# Shaping a minibinder against BH0655

How does a small protein hold a surface where oily side chains lie among charged and polar ones? Covering hydrocarbon releases water favorably, but covering a polar group costs energy unless it finds a new partner. This is the problem posed by a largely helical site on BH0655, an uncharacterized HTH-type transcriptional regulator from Halalkalibacterium halodurans.

Target sequence: MSMAEYKGKVKNIQDTPFGYTLSLIGGKWKMVIIYLLAEDQPIRFKELKRQIGTITYKTLSSQLKELEADGLVKRKEYPQVPPKVEYSLTDKAGTLLPILEELCEWGVKNQNN

Starting binder, 78 residues: HLTPPERALLQLKAGKATAFGLAVMQIIAQADLEALGIKDKEYIKKVHKAMKEVYFIMKKDPKISEEEVVEKYKEANQ

In silico complex, binder last:
Amino acid sequence: MSMAEYKGKVKNIQDTPFGYTLSLIGGKWKMVIIYLLAEDQPIRFKELKRQIGTITYKTLSSQLKELEADGLVKRKEYPQVPPKVEYSLTDKAGTLLPILEELCEWGVKNQNN
Amino acid sequence: HLTPPERALLQLKAGKATAFGLAVMQIIAQADLEALGIKDKEYIKKVHKAMKEVYFIMKKDPKISEEEVVEKYKEANQ
Repeated sequence: MSMAEYKGKVKNIQDTPFGYTLSLIGGKWKMVIIYLLAEDQPIRFKELKRQIGTITYKTLSSQLKELEADGLVKRKEYPQVPPKVEYSLTDKAGTLLPILEELCEWGVKNQNN
Repeated sequence: HLTPPERALLQLKAGKATAFGLAVMQIIAQADLEALGIKDKEYIKKVHKAMKEVYFIMKKDPKISEEEVVEKYKEANQ
């Protein structure tokens, strides 16, 4: 690894644990999906879409795929006709929930100060 | 009368009112307003503030009824 490559990687905040955490909760709909699953899991795609209301099919599908790839959401397909697909939180996402609550409490307390 | 976003917040159970739930409901409420063509930033701020006031009423009294929340909200905003 060259000095230039080493310095570049050290300066990239996205490669830090902090940057990783931000990437998981960033974006408009990911926190919404995590919350709704925490309240009502397991949930079918149509029901998630109905609860959010304004989200498009394409956007919800892409957000769920990203959450699955990040290990936060679990997709279960039942081999039947027509297929039944359900979504739920992983244990990893479960450990994130109290952190999100504290983060939101901080925002409520400190916004407009 | 509460606005539709304020009524949506009241659907959170008082004993389970959480800051995470408030944040989620504020995101949904803003998206709903924008879909109706309501994009006035100052109005959206007022809606978010009203939802936060309802959240505090619910959190302070976990057994409060929906009717009592509405009464306390109206008194605070006269």

Nothing here is measured; every structure and outcome is a computed prediction. Each design alters the working design, the best one so far. Residues belong to the binder unless marked as the target's.

## The central helix and its surroundings

How does G21Y+K52N rate as a change to the starting binder? Neutral, by prediction. Y21 rests against target Y35, which glycine only grazed, and N52 keeps target V108 while hydrogen bonding to target Q111. Losses elsewhere, including the K59 salt bridge to target E105, may offset these gains. Neither change is kept.

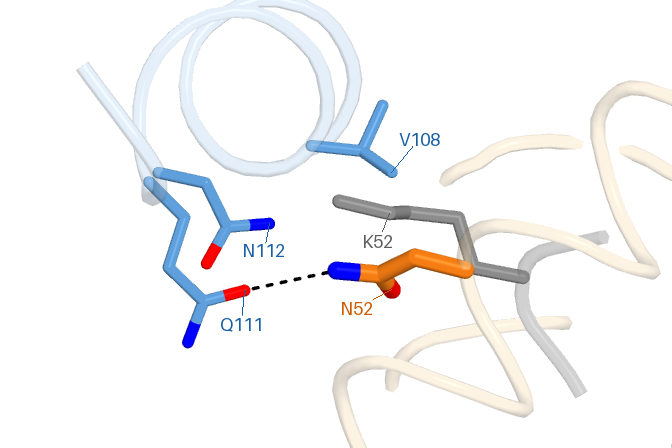
K52N near target V108, Q111 and N112, with the old side chain gray, the new one orange and target residues blue. Only one of the repeated predictions is pictured each time, with dashes for its possible hydrogen bonds; the text follows the consensus of the predictions, so the two can differ.

Does L12Y+F20Y+K52V leave binding unchanged? No, predicted binding falls sharply. F20, on helix 2, sits in a hydrophobic pocket formed by target M31, I34, Y35, L100 and C104. Tyrosine hydrogen bonds to the backbone there but loses target I34. Y12 drops a faint contact, and V52 shifts from target V108 to target Q111 and N112. Burying the hydroxyl may be costly, though its effect is not isolated.

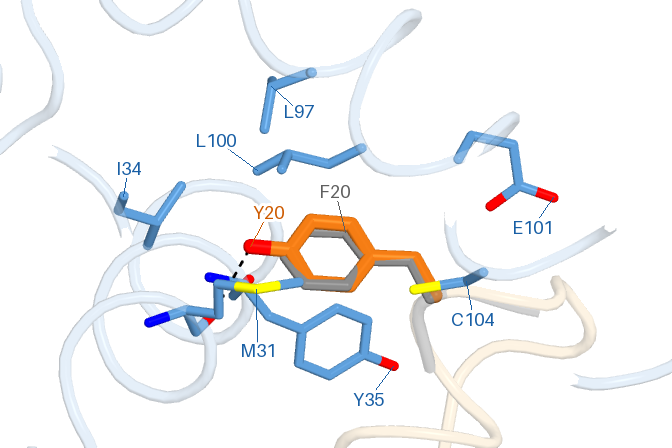
F20Y among target M31, I34, Y35, L100 and C104.

Is the I38K+D40G+K49Q design a stronger binder? No, it is predicted to be far weaker, with no reliable placement on the target. None of the replaced residues had a steady target contact, so contacts cannot explain this. Changing loop positions 38 and 40 might disturb the binder's fold.

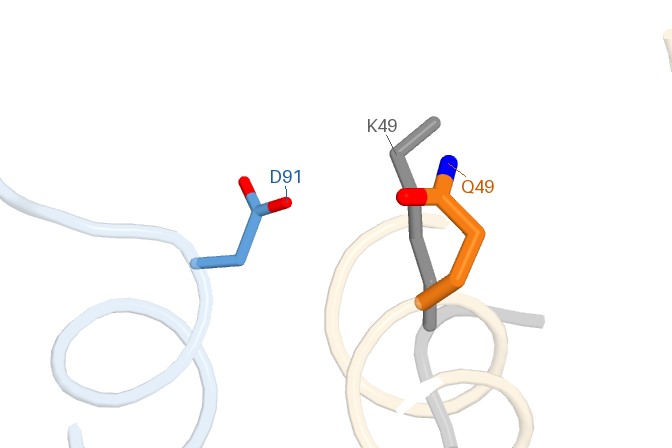
K49Q near target D91, with the old binder laid onto the new pose.

Should F20M+D32E+E71K improve, impair or maintain binding? It is expected to maintain it, so the starting binder stays. Flexible methionine fits the pocket, trading target I34 for target L97. E32 only skims target T54, and position 71 remains out of contact. K16 gains a salt bridge to target E39 while K59 loses its own.

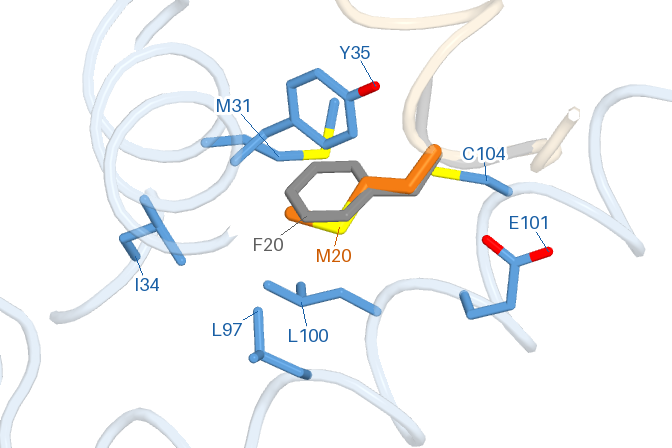
F20M among target M31, I34, Y35, L97 and L100.

Would L12V+A19F+G21V strengthen the grip? No, the modelled grip weakens greatly, and the binder's placement becomes uncertain. A19 had nestled against target C104 and E105, its backbone hydrogen bonded to target E101, while L12 and G21 brushed target Y35. Extra bulk at 19 or 21 may obstruct this close approach.

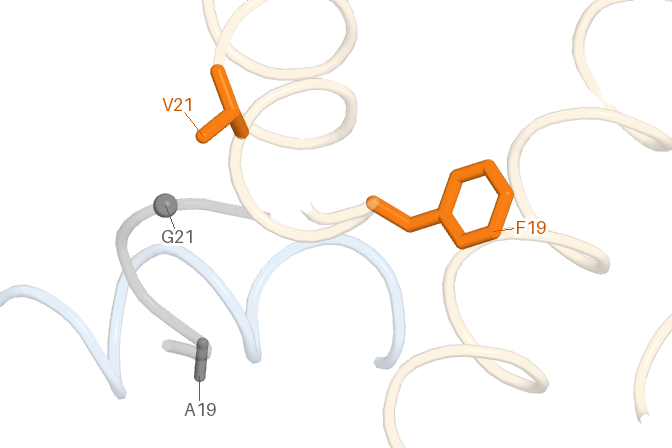
A19F+G21V, with the old binder laid onto the new pose.

## The pocket and the flanking helices

What kind of modification is F20M+F56N? Slightly beneficial, as computed, and it becomes the working design. M20 again reaches target L97. On helix 3, N56 largely gives up the phenylalanine's contact with target V108, but Y55 now leans there, perhaps compensating. Neither change can claim the gain alone.

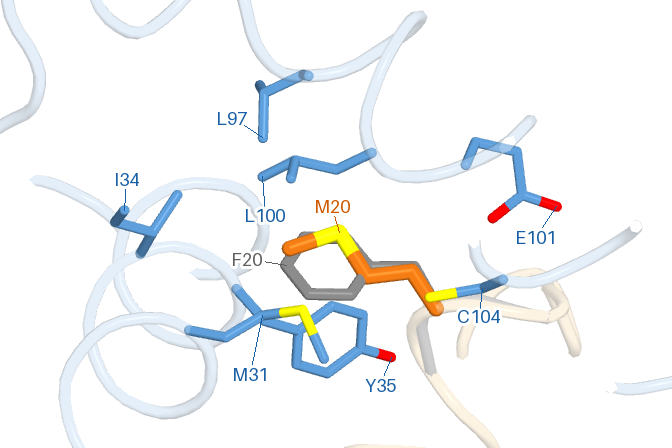
F20M beside target M31, Y35, L97, L100 and C104.

Does binding stay the same with A14K+A23S+K49Q? No, predicted binding rises slightly, and all three changes carry forward. Q49 hydrogen bonds to target N112, where lysine had no steady partner, which may explain the gain. Position 14 stays out of contact, and S23, like alanine, grazes target C104. Elsewhere, M25 meets target Y35 and K52 hydrogen bonds to target Q111.

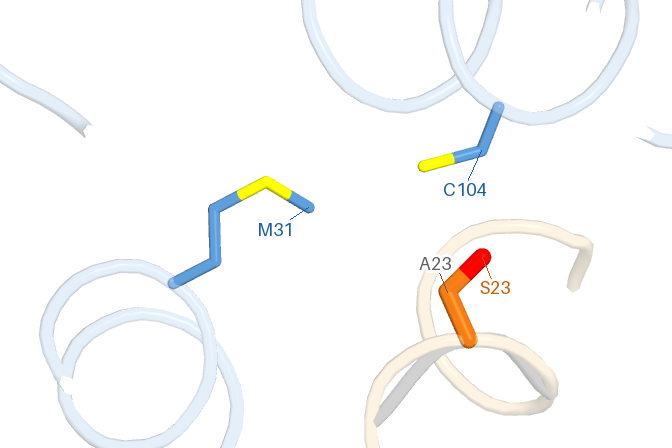
A23S beside target M31 and C104.

Does G15K+M20F+I28F make a stronger binder? No, a much weaker one in the prediction. F20 adds target I34, F28 spreads from target V32 onto target L36 and I52, and K15 remains marginal. However, I27 loses target V32, and the recent M25 and K52 contacts disappear. Since the starting binder accommodates F20, crowding at 15 or 28 is the likelier cause.

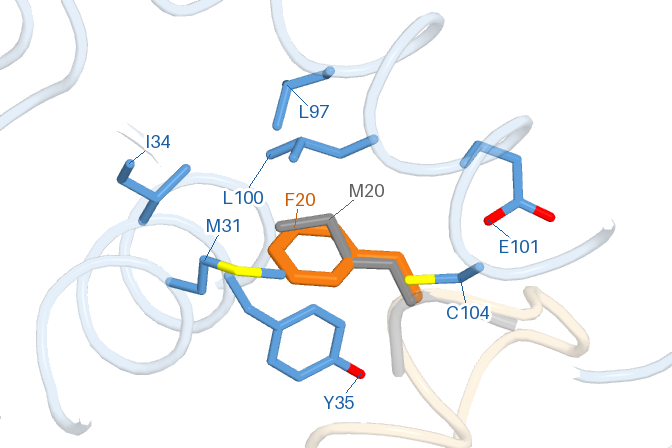
M20F among target M31, I34, Y35, L97 and C104.

Is Q11R+D32E+N56F likely to improve, impair or maintain binding? It improves computed binding and becomes the working design. On helix 1, the longer R11 hydrogen bonds to the backbone of target Q51, a residue glutamine only brushed. F56 restores hydrophobic contact with target V108, while E32 stays peripheral. Both R11 and F56 plausibly contribute.

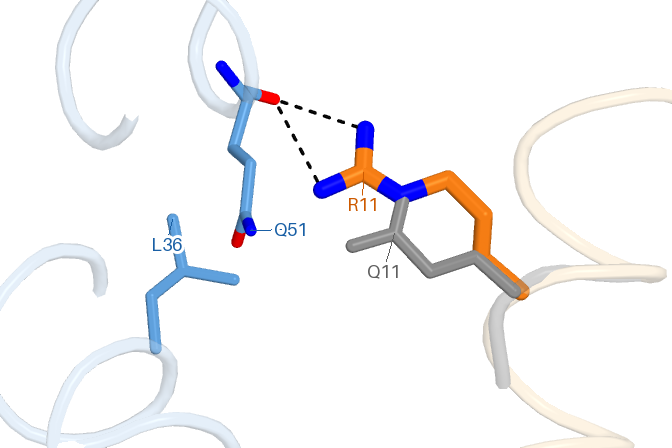
Q11R near target L36 and Q51.

Would G15M+I27V+K52Y tighten the hold? No, the predicted hold weakens. M15 settles against target Y35, and V27 retains target K28 and V32. Y52 still touches target V108 but lacks lysine's hydrogen bonds to that backbone and to target Q111. M20 also loses target M31 and L97, suggesting a less snug fit.

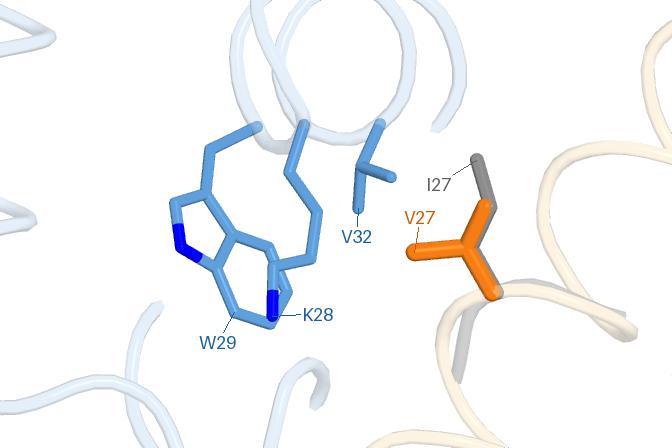
I27V beside target K28, W29 and V32.

How should M20N+F56S be rated? Very harmful, by prediction, with no dependable bound arrangement. M20 had filled the pocket and F56 had covered target V108. Making both polar gives up hydrophobic contact at separate places, which may be too much at once.

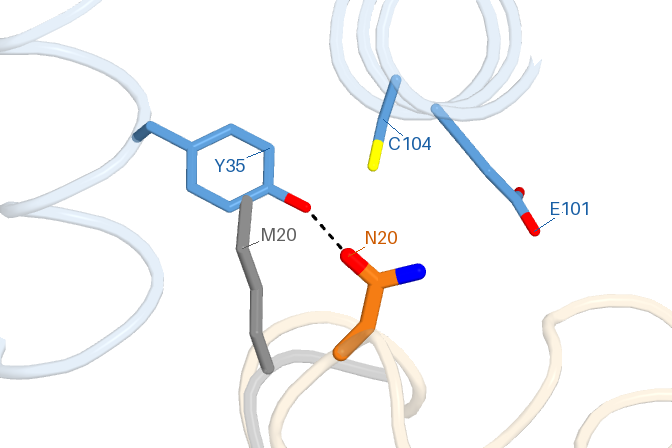
M20N near target Y35, E101 and C104, with the old binder laid onto the new pose.

Does R11Q+M20F+F56L leave binding where it is? Yes, roughly, as modelled, and the working design stands. Q11 now hydrogen bonds to target Q51, F20 exchanges target L97 for target I34, and Y55 covers target V108 as L56 recedes. Similar interactions seem to stand in for those removed.

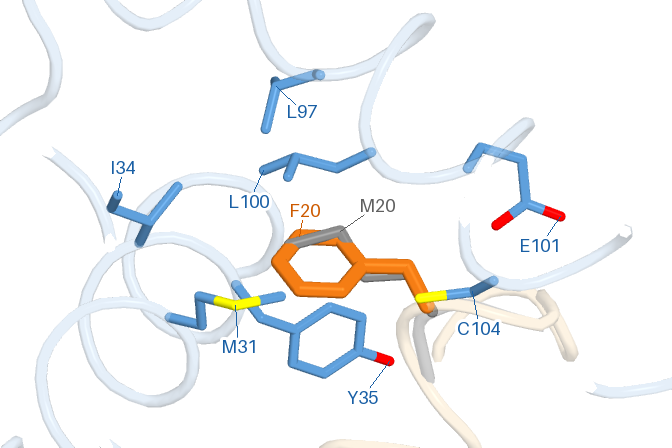
M20F surrounded by target M31, I34, Y35, L97 and L100.

## Both ends of helix 2 and the polar rim

Is A31E+E53K+Y73F a stronger binder? No, it is expected to bind about as well and is not kept. Alanine simply touched target T54; E31 hydrogen bonds to it, meets target W29 and forms a salt bridge with target K28. Positions 53 and 73 remain out of contact. Losing the bonds from Q49 and K52 to target N112 and Q111 may cancel the benefit.

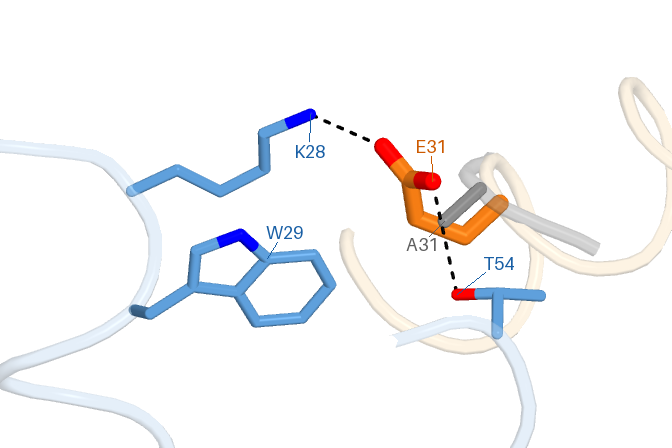
A31E beside target K28, W29 and T54.

Will T18H+A19M+A31T help, hurt or preserve binding? It hurts predicted binding. H18 stays marginal, M19 keeps alanine's contacts and adds target V108, and T31 gains target K28, W29 and a hydrogen bond to target T54. K52 loses its bond to target Q111, but the contacts do not readily explain the decline.

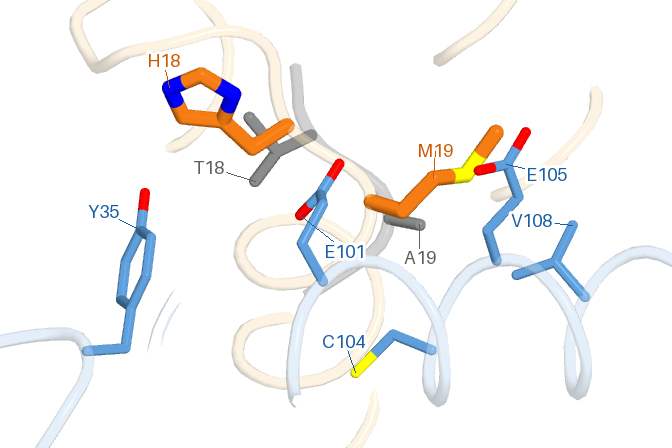
A19M+T18H near target Y35, E101, C104, E105 and V108.

Would M20S+M25Y+K52T firm up the grip? No, modelled binding stays about level, and the changes are set aside. S20 gives up much of the pocket but adds a hydrogen bond to target E101, while T52 loses lysine's bonds. Y25 may compensate: it lies against target Y35 and L36, which methionine only skimmed, and hydrogen bonds to target E39.

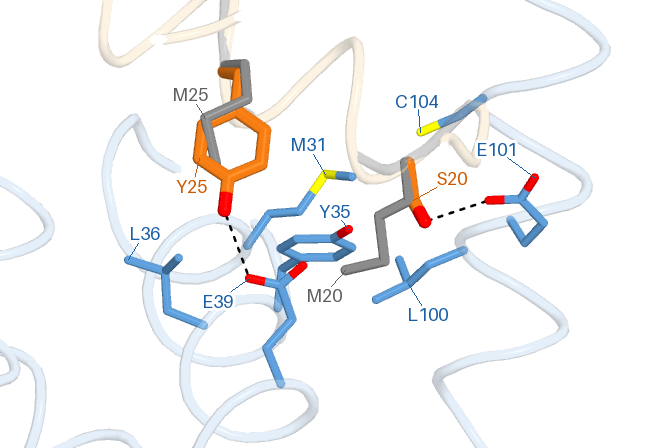
M20S+M25Y among target M31, Y35, L36, E39, E101 and C104.

How does M20F+H48N+K52L rate? Neutral in the prediction, so the working design holds. F20 fills the pocket in methionine's place, and position 48 has no steady contact either way. L52 keeps target V108 without lysine's hydrogen bonds, suggesting that those bonds are dispensable here.

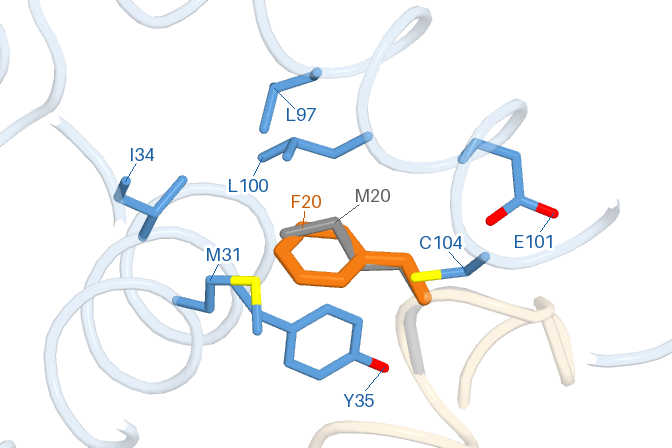
M20F amid target M31, I34, Y35, L100, E101 and C104.

## The whole interface

The best design carries Q11R+A14K+F20M+A23S+D32E+K49Q. It is predicted to bind far better than the start, with a confidently modelled interface.

Its sequence: HLTPPERALLRLKKGKATAMGLSVMQIIAQAELEALGIKDKEYIKKVHQAMKEVYFIMKKDPKISEEEVVEKYKEANQ

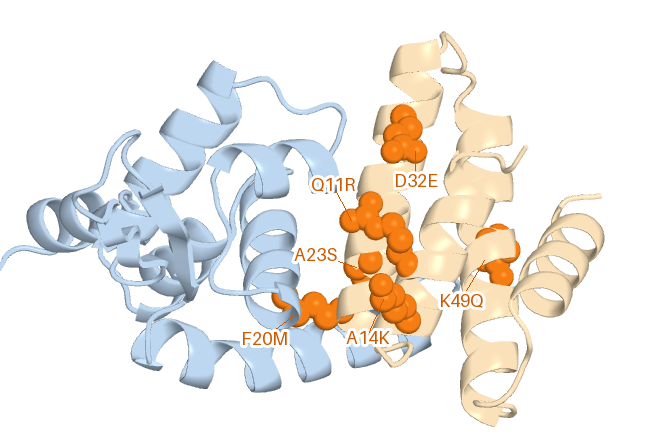
The final complex, with the target pale blue, the binder pale orange and side chains that differ from the start as orange spheres.

What does this target want? The predictions favor a hydrophobic face on helix 2. Small A19 and pocket-filling M20 both offer backbone hydrogen bonds to target E101, while V24, I27 and I28 surround target V32 and A31 meets target T54. Phenylalanine serves about as well at 20, and serine is tolerated in a design that also carries Y25.

Around that core, the predictions favor long hydrogen bond donors: R11 toward target Q51, Q49 toward target N112 and the more replaceable K52 toward target Q111. They also favor hydrophobic cover for target V108, supplied here by F56.

They disfavor designs with bulky residues at 15, 19 or 28, tyrosine or asparagine at 20, or a loop altered at 38 and 40, although each of these changes appears only alongside others. Added contacts alone do not ensure better predicted binding, so check what a new side chain costs its neighbors.